The starting design is a 90-residue helical minibinder that rests its first and fourth helices against a loop-rich surface of the target, an aromatic ring hydroxylating enzyme from Verrucomicrobiota, or possibly one domain of it.

Target sequence: MGPTKEDVYSALRTCQDPEIPVNIVDLGLVYSVDLAPSAEGAVASVKMTLTSTGCPMSNAIAGEVHKKLLQVPGIRQASVEIVWEPQWRPEMITEEGRRNLNLV

Starting design: SERLRRIVRKARTLLNIMREFIRNYVRRTGIFDEEIRRALRRIEELKRITNPGIQEAVRRFLDGLEEMFRRRGVTRMWKFFVLMFDYLFQ

Predicted complex (target, then binder):
Amino acid sequence: MGPTKEDVYSALRTCQDPEIPVNIVDLGLVYSVDLAPSAEGAVASVKMTLTSTGCPMSNAIAGEVHKKLLQVPGIRQASVEIVWEPQWRPEMITEEGRRNLNLV
Amino acid sequence: SERLRRIVRKARTLLNIMREFIRNYVRRTGIFDEEIRRALRRIEELKRITNPGIQEAVRRFLDGLEEMFRRRGVTRMWKFFVLMFDYLFQ
């Protein structure tokens, strides 16, 4: 039984935007998750953004996310790409994020 | 009314995010001067407002906070705060 996308999202919820201390999933910062088998185990690929373009902490948060992904049992490789397009907007906050922020 | 409760709840959420932003600034820089302390106290004062005026009061506070942090070289987050305010109070 290999890892699932939900296992990946659970790991991602332990990571916060470096400027706004809310987890990156709730804020809608995770644009895509790809989880693929390989000869040596599962490969996770995450594309995400940050709430502030040009954030000097972008490499640090990418490193943190990479480390957390590798802690998921069954993930052998992880890649994390910080992208700036499309630019983050508040409408991207997830339904769960809105509940956790008491916006509903 | 239900509309008023939503306005107050949204205002308090934004104030809490502003408070955590300020706390992160203090943690990163070690700067905890009287101006920063006053801003944190003002946040708690604003959270006690229970009428629709809280929306305008929060906007004025945000504008003041932007000016304070611009003087400190911190400008990159004000688009976020403005977008959030507009999103919450449409």
């Amino acid at each position: 039984m290999g890892p699932t996308k939900e296992d990946v999202y659970s790991a991602l919820r332990t990571c916060q935007d470096p400027e706004i201390p809310v987890n990156i999933v709730d804020l809608g910062l995770v644009y895509s998750v790809d989880l693929a088998p390989s000869a040596e185990g599962a490969v996770a690929s995450v594309k995400m953004t940050l709430t502030s373009t040009g954030c000097p902490m972008s490499n640090a948060i990418a490193g943190e996310v990479h480390k957390k992904l590798l802690q998921v049992p069954g993930i052998r490789q992880a890649s994390v790409e910080i992208v700036w397009e499309p630019q983050w907007r508040p409408e991207m906050i997830t339904e769960e994020g809105r509940r956790n922020l008491n916006l509903v | 009314s239900e509309r008023l409760r939503r306005i107050v709840r949204k205002a308090r959420t934004l104030l809490n995010i502003m408070r955590e932003f300020i706390r992160n600034y203090v943690r990163r820089t070690g700067i905890f001067d009287e101006e920063i302390r006053r801003a944190l106290r003002r946040i708690e004062e604003l959270k006690r407002i229970t009428n629709p005026g809280i929306q305008e009061a929060v906007r004025r506070f945000l504008d003041g906070l932007e000016e304070m942090f611009r003087r400190r070289g911190v400008t990159r987050m004000w688009k976020f705060f403005v977008l959030m305010f507009d999103y919450l109070f449409q």

All structures here are modeled, so every effect on binding is a prediction, not a measurement.

On the binder's helix 4, Arg76 forms a salt bridge with target Glu19, and Met77 lies against target Glu19 and Ile20. Binder Phe80 meets target Ile20, Thr51 and Trp88, while binder Leu83, Met84 and Tyr87 gather around target Pro90 and binder Leu88 reaches target Leu103. On the binder's helix 1, Arg9, Thr13 and Glu20 touch target Asn102, Leu101 and Pro21, respectively. This design is the first baseline, and a variant replaces the baseline only by improving on it.

## Variant 1: F80I and Y87V

With F80I and Y87V together in helix 4, predicted affinity falls sharply. In the baseline, binder Phe80 sits among target Ile20, Thr51 and Trp88, and binder Tyr87 covers target Pro90 and Glu91. The variant cannot be placed reliably. Smaller, branched side chains probably cannot replace those broad rings, though neither substitution is isolated.

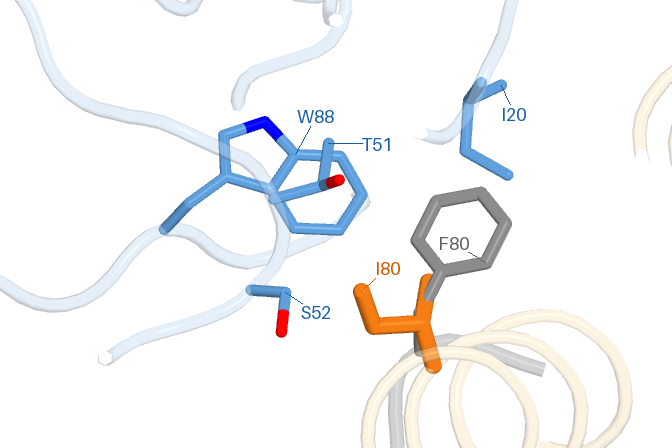
F80I overlaid on the baseline pose, with the old side chain gray, the new one orange, and target Ile20, Thr51, Ser52 and Trp88 blue. These views use one predicted model apiece and draw its polar contacts as dashes; the discussion ignores those that don't recur across predictions.

## Variant 2: L83Y and Y87M

The variant combining L83Y and Y87M is predicted to bind far worse. Both original helix 4 residues lie against target Pro90, and no dependable pose survives their replacement. Tyrosine may crowd position 83, methionine may lack the flat face that suits proline, or both.

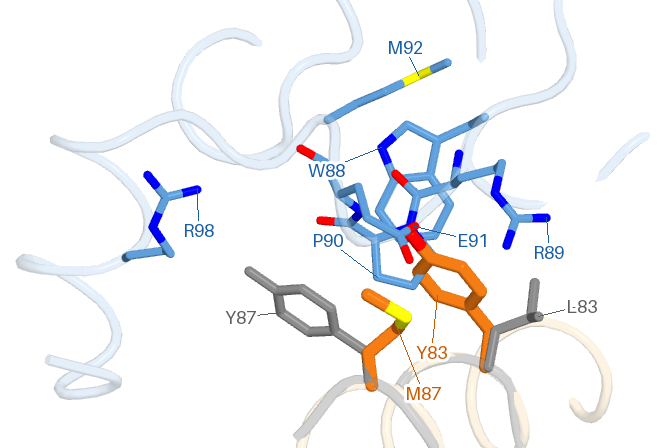
L83Y and Y87M overlaid on the baseline pose, near target Trp88, Pro90 and Glu91.

## Variant 3: T75S

T75S leaves predicted affinity about the same. Neither threonine nor serine holds a lasting target contact from this spot at the start of helix 4, so the lost methyl group seems to matter little. The baseline keeps Thr75.

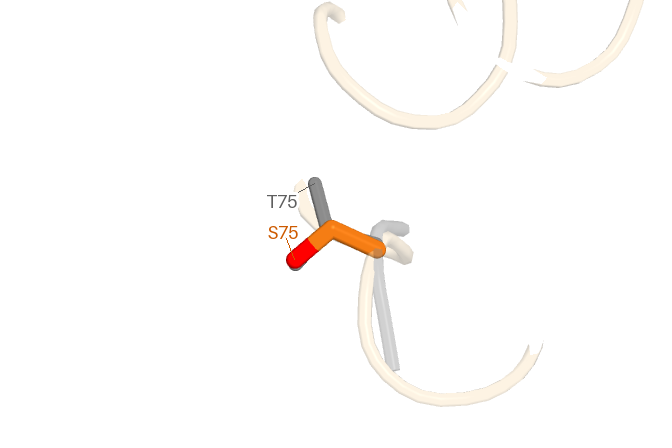
T75S, with no target residue near enough to be drawn.

## Variant 4: E20Y and R76K

Pairing E20Y with R76K is computed to be strongly unfavorable. Binder Glu20 originally touches target Pro21, while binder Arg76 pairs with target Glu19 and lies along target Ser52 and Pro56. Lysine keeps the charge with less reach, and tyrosine adds bulk to helix 1. The variant's pose is uncertain, and either change could be responsible.

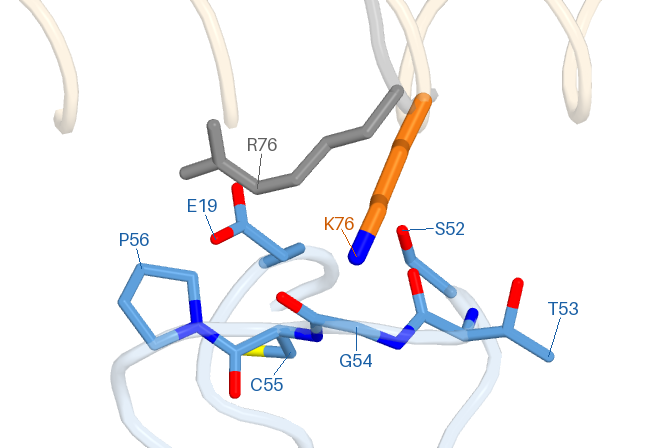
R76K overlaid on the baseline pose, near target Glu19, Ser52 and Pro56.

## Variant 5: M84I

The predicted effect of M84I is strongly negative. Binder Met84 fits against target Pro90 and Ile93, whereas the variant has no trustworthy placement. Isoleucine is also hydrophobic, but it branches near the backbone and may be unable to follow methionine's flexible path.

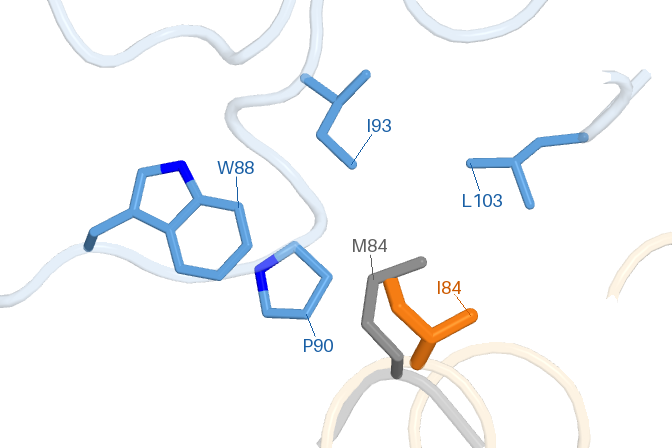
M84I beside target Trp88, Pro90, Ile93 and Leu103.

## Variant 6: R9E

With R9E in helix 1, the design is expected to be a much weaker binder. Binder Arg9 rests on target Asn102, and glutamate yields no convincing complex. The shorter side chain or reversed charge may be the cause, but that modest contact hardly explains so large a loss.

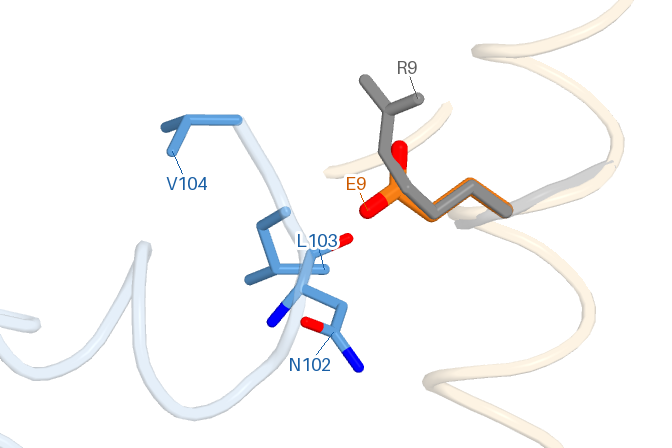
R9E overlaid on the baseline pose, near target Asn102, Leu103 and Val104.

## Variant 7: M84Y

Predicted affinity falls steeply with M84Y. A rigid ring replaces the methionine beside target Pro90 and Ile93, and the pose becomes unreliable. Taken with M84I, this suggests that the site is selective about shape, and that nonpolar surface alone is not enough.

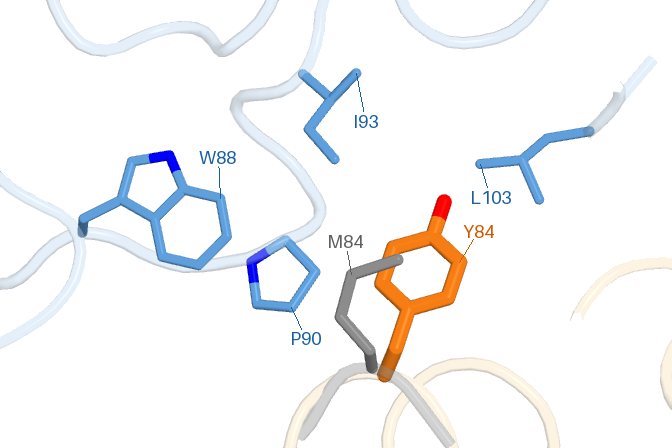
M84Y beside target Trp88, Pro90, Ile93 and Leu103.

## Variant 8: I17H

I17H, in helix 1, is computed to be highly unfavorable. Binder Ile17 only grazes target Ile20, so lost contact says little about why the variant finds no settled pose. A polar imidazole may be poorly suited to the hydrophobic surroundings.

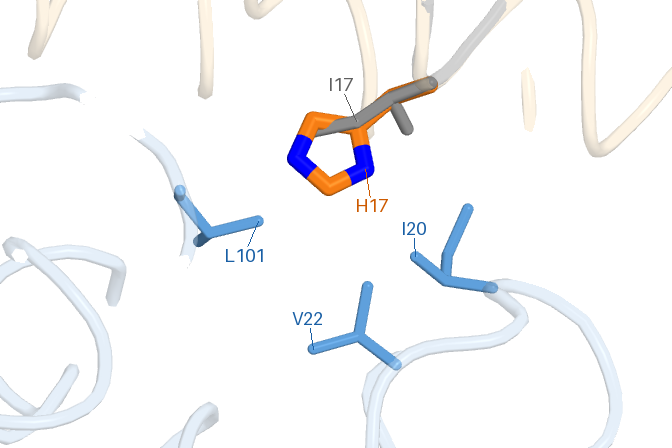
I17H overlaid on the baseline pose, near target Ile20, Val22 and Leu101.

## Variant 9: T13H and R28H

Together, T13H and R28H have a large negative predicted effect. Binder Thr13 hydrogen-bonds to the backbone of target Leu101 and touches target Leu103, while binder Arg28 just brushes target Pro18. No reliable pose emerges. Histidine might not fit where the small threonine does, but the roles of these helix 1 substitutions cannot be separated.

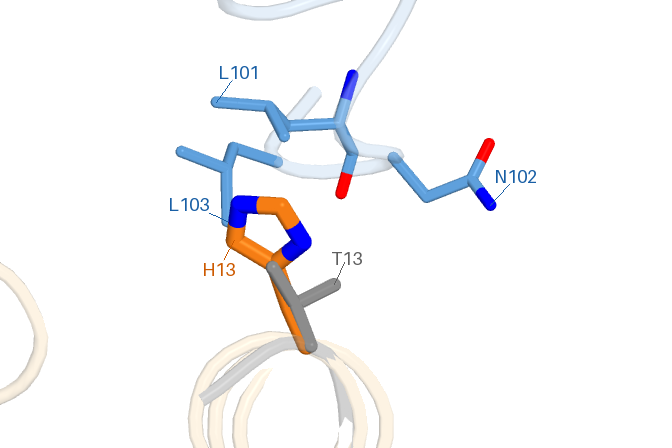
T13H overlaid on the baseline pose, near target Leu101, Asn102 and Leu103.

## Variant 10: R9I and N24E

The design carrying R9I and N24E is predicted to bind much worse, and its placement is unresolved. It gives up the arginine beside target Asn102 and adds an acid where binder Asn24 skims target Pro18, Glu19 and Pro21. Repulsion from target Glu19 is plausible, as is a cost of removing binder Arg9.

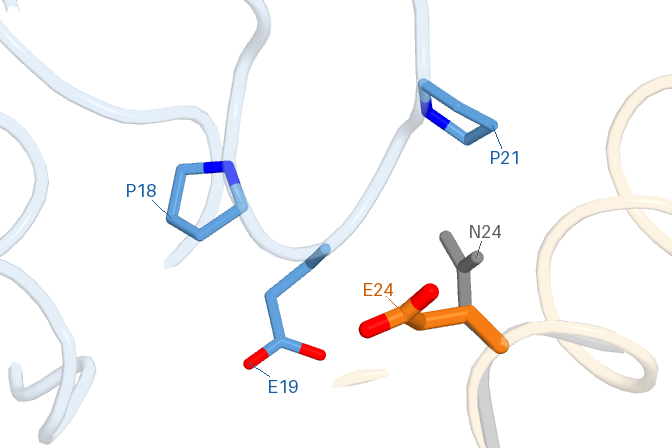
N24E overlaid on the baseline pose, near target Pro18, Glu19 and Pro21.

## Variant 11: L83K

Predicted affinity rises sharply with L83K. Where leucine leaned on target Pro90, lysine lies along target Trp88 and hydrogen-bonds to the backbone of target Thr51. Its hydrocarbon stem probably suits the indole ring while its amine reaches a carbonyl.

The pose also shifts. Binder Phe21 gains contact with target Pro21, Val22 and Leu101, while binder Thr13 releases target Leu101 and binder Phe80 leaves target Thr51. The benefit may come partly from this reseating. L83K is carried into the new baseline.

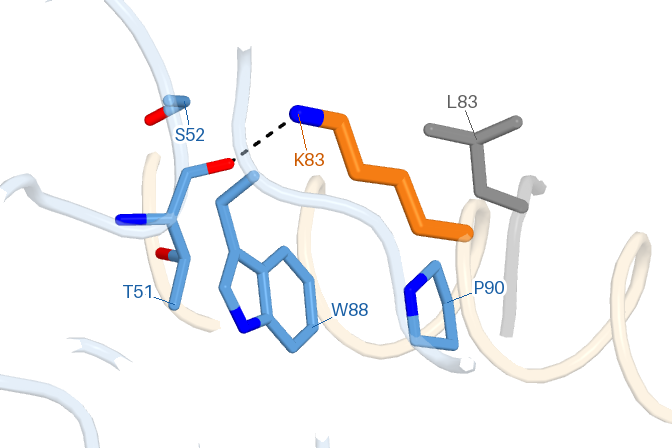
L83K beside target Thr51, Ser52, Trp88 and Pro90.

## Variant 12: E20R and R76S

Adding E20R and R76S is computed to be favorable. Binder Glu20 has no stable partner in the shifted pose, whereas arginine hydrogen-bonds to the backbones of target Pro21 and Asn100 and to the latter's side chain. At binder position 76, serine gives up salt bridges with target Asp17 and Glu19, but hydrogen-bonds to Asp17 and keeps the backbone bond to Glu19.

Binder Asn24 and Arg28 also gain hydrogen bonds to the backbone of target Pro18, while binder Met84 loses target Ile93. The wider polar network may outweigh the lost salt bridges, though neither substitution can be credited alone. Both join the baseline.

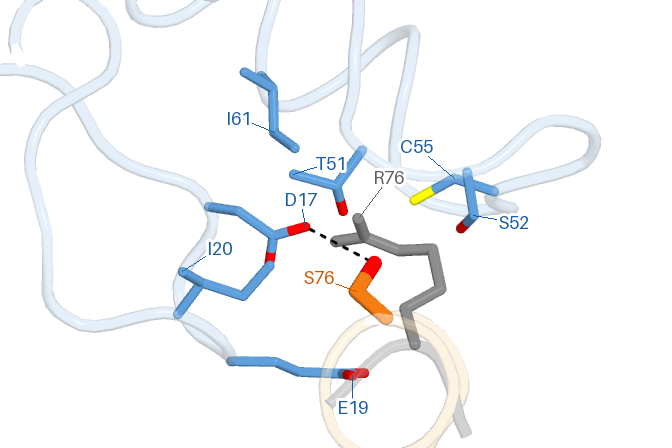
R76S among target residues including Asp17, Glu19, Ile20 and Cys55.

## Variant 13: M84L

The predicted effect of M84L is neutral, and Met84 stays. Leucine keeps the contact with target Pro90 but not with target Leu103. It may fit more easily than isoleucine or tyrosine, although those were tried before the pose shifted.

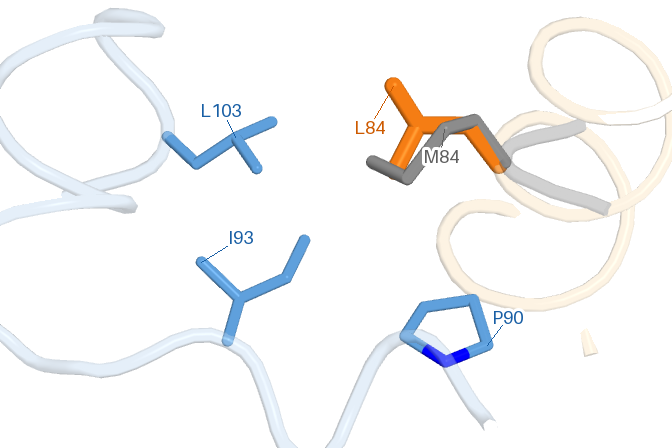
M84L beside target Pro90, Ile93 and Leu103.

## Variant 14: V74L

With V74L, in the loop before helix 4, the design is predicted to bind about as well. Either side chain rests against target Glu19. Added packing elsewhere, including binder Met84 against target Ile93, may offset lost hydrogen bonds from binder Asn24 and Ser76. The baseline is unchanged.

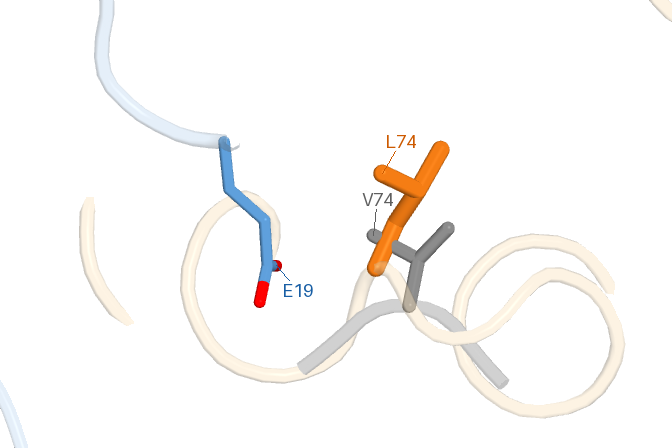
V74L beside target Glu19.

## Variant 15: Q55E and K83L

Combining Q55E with K83L is expected to give a far weaker binder. Binder position 55, in helix 3, has no lasting target contact either way. Leucine at 83 touches target Trp88 and Pro90 but cannot hydrogen-bond to target Thr51. Despite some gains elsewhere, binder Arg20 loses its bond to target Pro21, and binder Phe21 parts from target Pro21 and Leu101. Given variant 11, the reversal at 83 is the likelier cause. Neither substitution is kept.

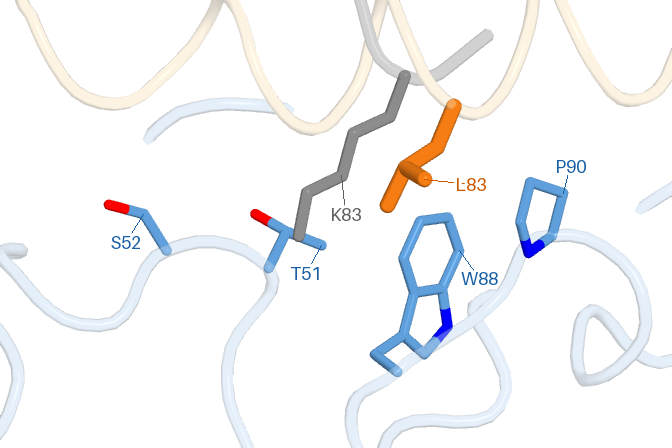
K83L beside target Thr51, Ser52, Trp88 and Pro90.

## Variant 16: Y87L

Y87L makes predicted affinity fall greatly. Without the binder's tyrosine over target Pro90 and Glu91, no credible pose is found. Aromatic faces stack well on proline, and this single substitution suggests that leucine cannot stand in for the ring. Tyr87 stays.

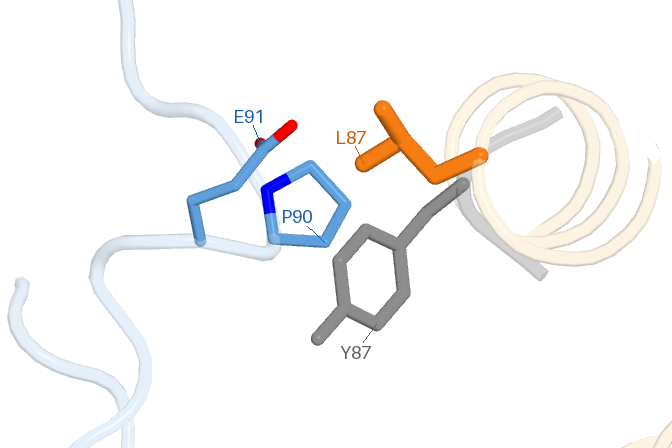
Y87L overlaid on the baseline pose, near target Pro90 and Glu91.

## Variant 17: F69L

F69L is computed to make little difference and is not adopted. Neither residue engages the target from this helix 3 position. Changes elsewhere appear to balance: binder Tyr87 gains a hydrogen bond to target Arg98, for example, while binder Thr75 and Ser76 lose theirs to target Glu19 and Asp17, respectively.

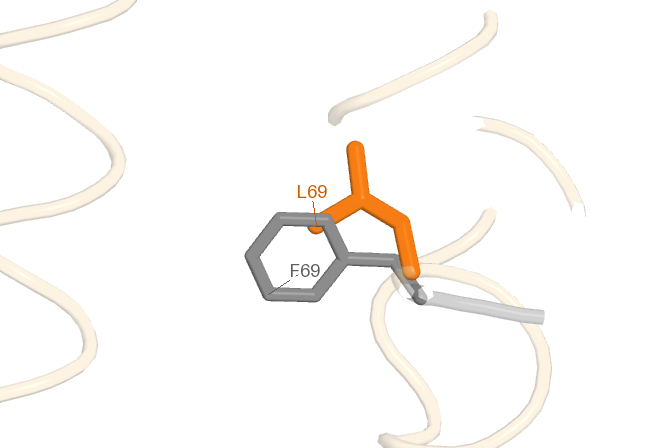
F69L, with no target residue near enough to be drawn.

## Variant 18: T75E

Predicted affinity holds roughly steady with T75E. In this baseline, binder Thr75 touches target Pro56 and bonds through its backbone to target Glu19, which the new glutamate merely grazes. Binder Ser76 also loses contacts, perhaps offset as binder Lys83 and Met84 settle against target Pro90 and Ile93. Thr75 is retained.

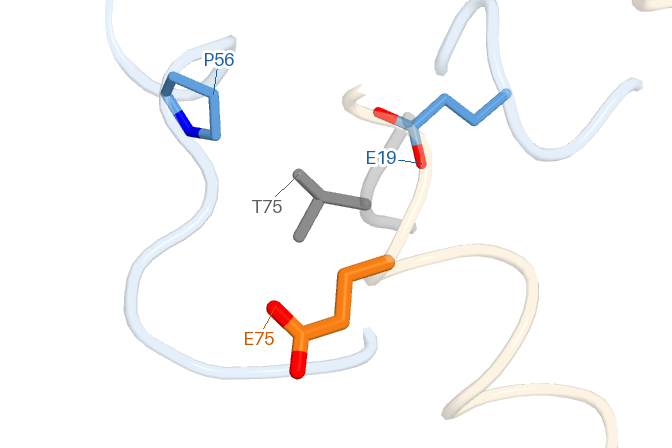
T75E beside target Glu19 and Pro56.

## The resulting design

The best design overall is variant 12, which carries E20R, R76S and L83K. It has a confidently modeled interface and is predicted to bind far better than the start.

Final sequence: SERLRRIVRKARTLLNIMRRFIRNYVRRTGIFDEEIRRALRRIEELKRITNPGIQEAVRRFLDGLEEMFRRRGVTSMWKFFVKMFDYLFQ

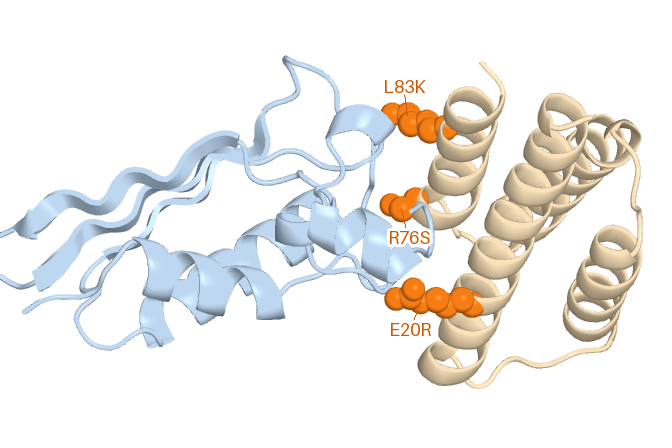
The whole final complex, with the target pale blue, the binder pale orange, and the E20R, R76S and L83K side chains as orange spheres.

## What this target wants

The predictions favor a hydrophobic center flanked by side chains that donate hydrogen bonds to the target's backbone. The clearest case is lysine at binder position 83, reaching past target Trp88 to Thr51. Arginine at binder position 20, spanning target Pro21 and Asn100, and serine at binder position 76, beside target Asp17 and Glu19, are favored as a pair.

In the modeled center, binder Phe21 and Phe80 meet around target Ile20, though neither was varied alone. Target Pro90 appears to want an aromatic ring at binder position 87 and methionine or leucine at 84. Binder positions 69, 74 and 75 tolerate the substitutions tried, without predicted gain.

The predictions argue against returning binder position 83 to leucine or making 87 aliphatic. In the starting pose at least, they also disfavor isoleucine or tyrosine at 84, histidine at 17 and glutamate at 9.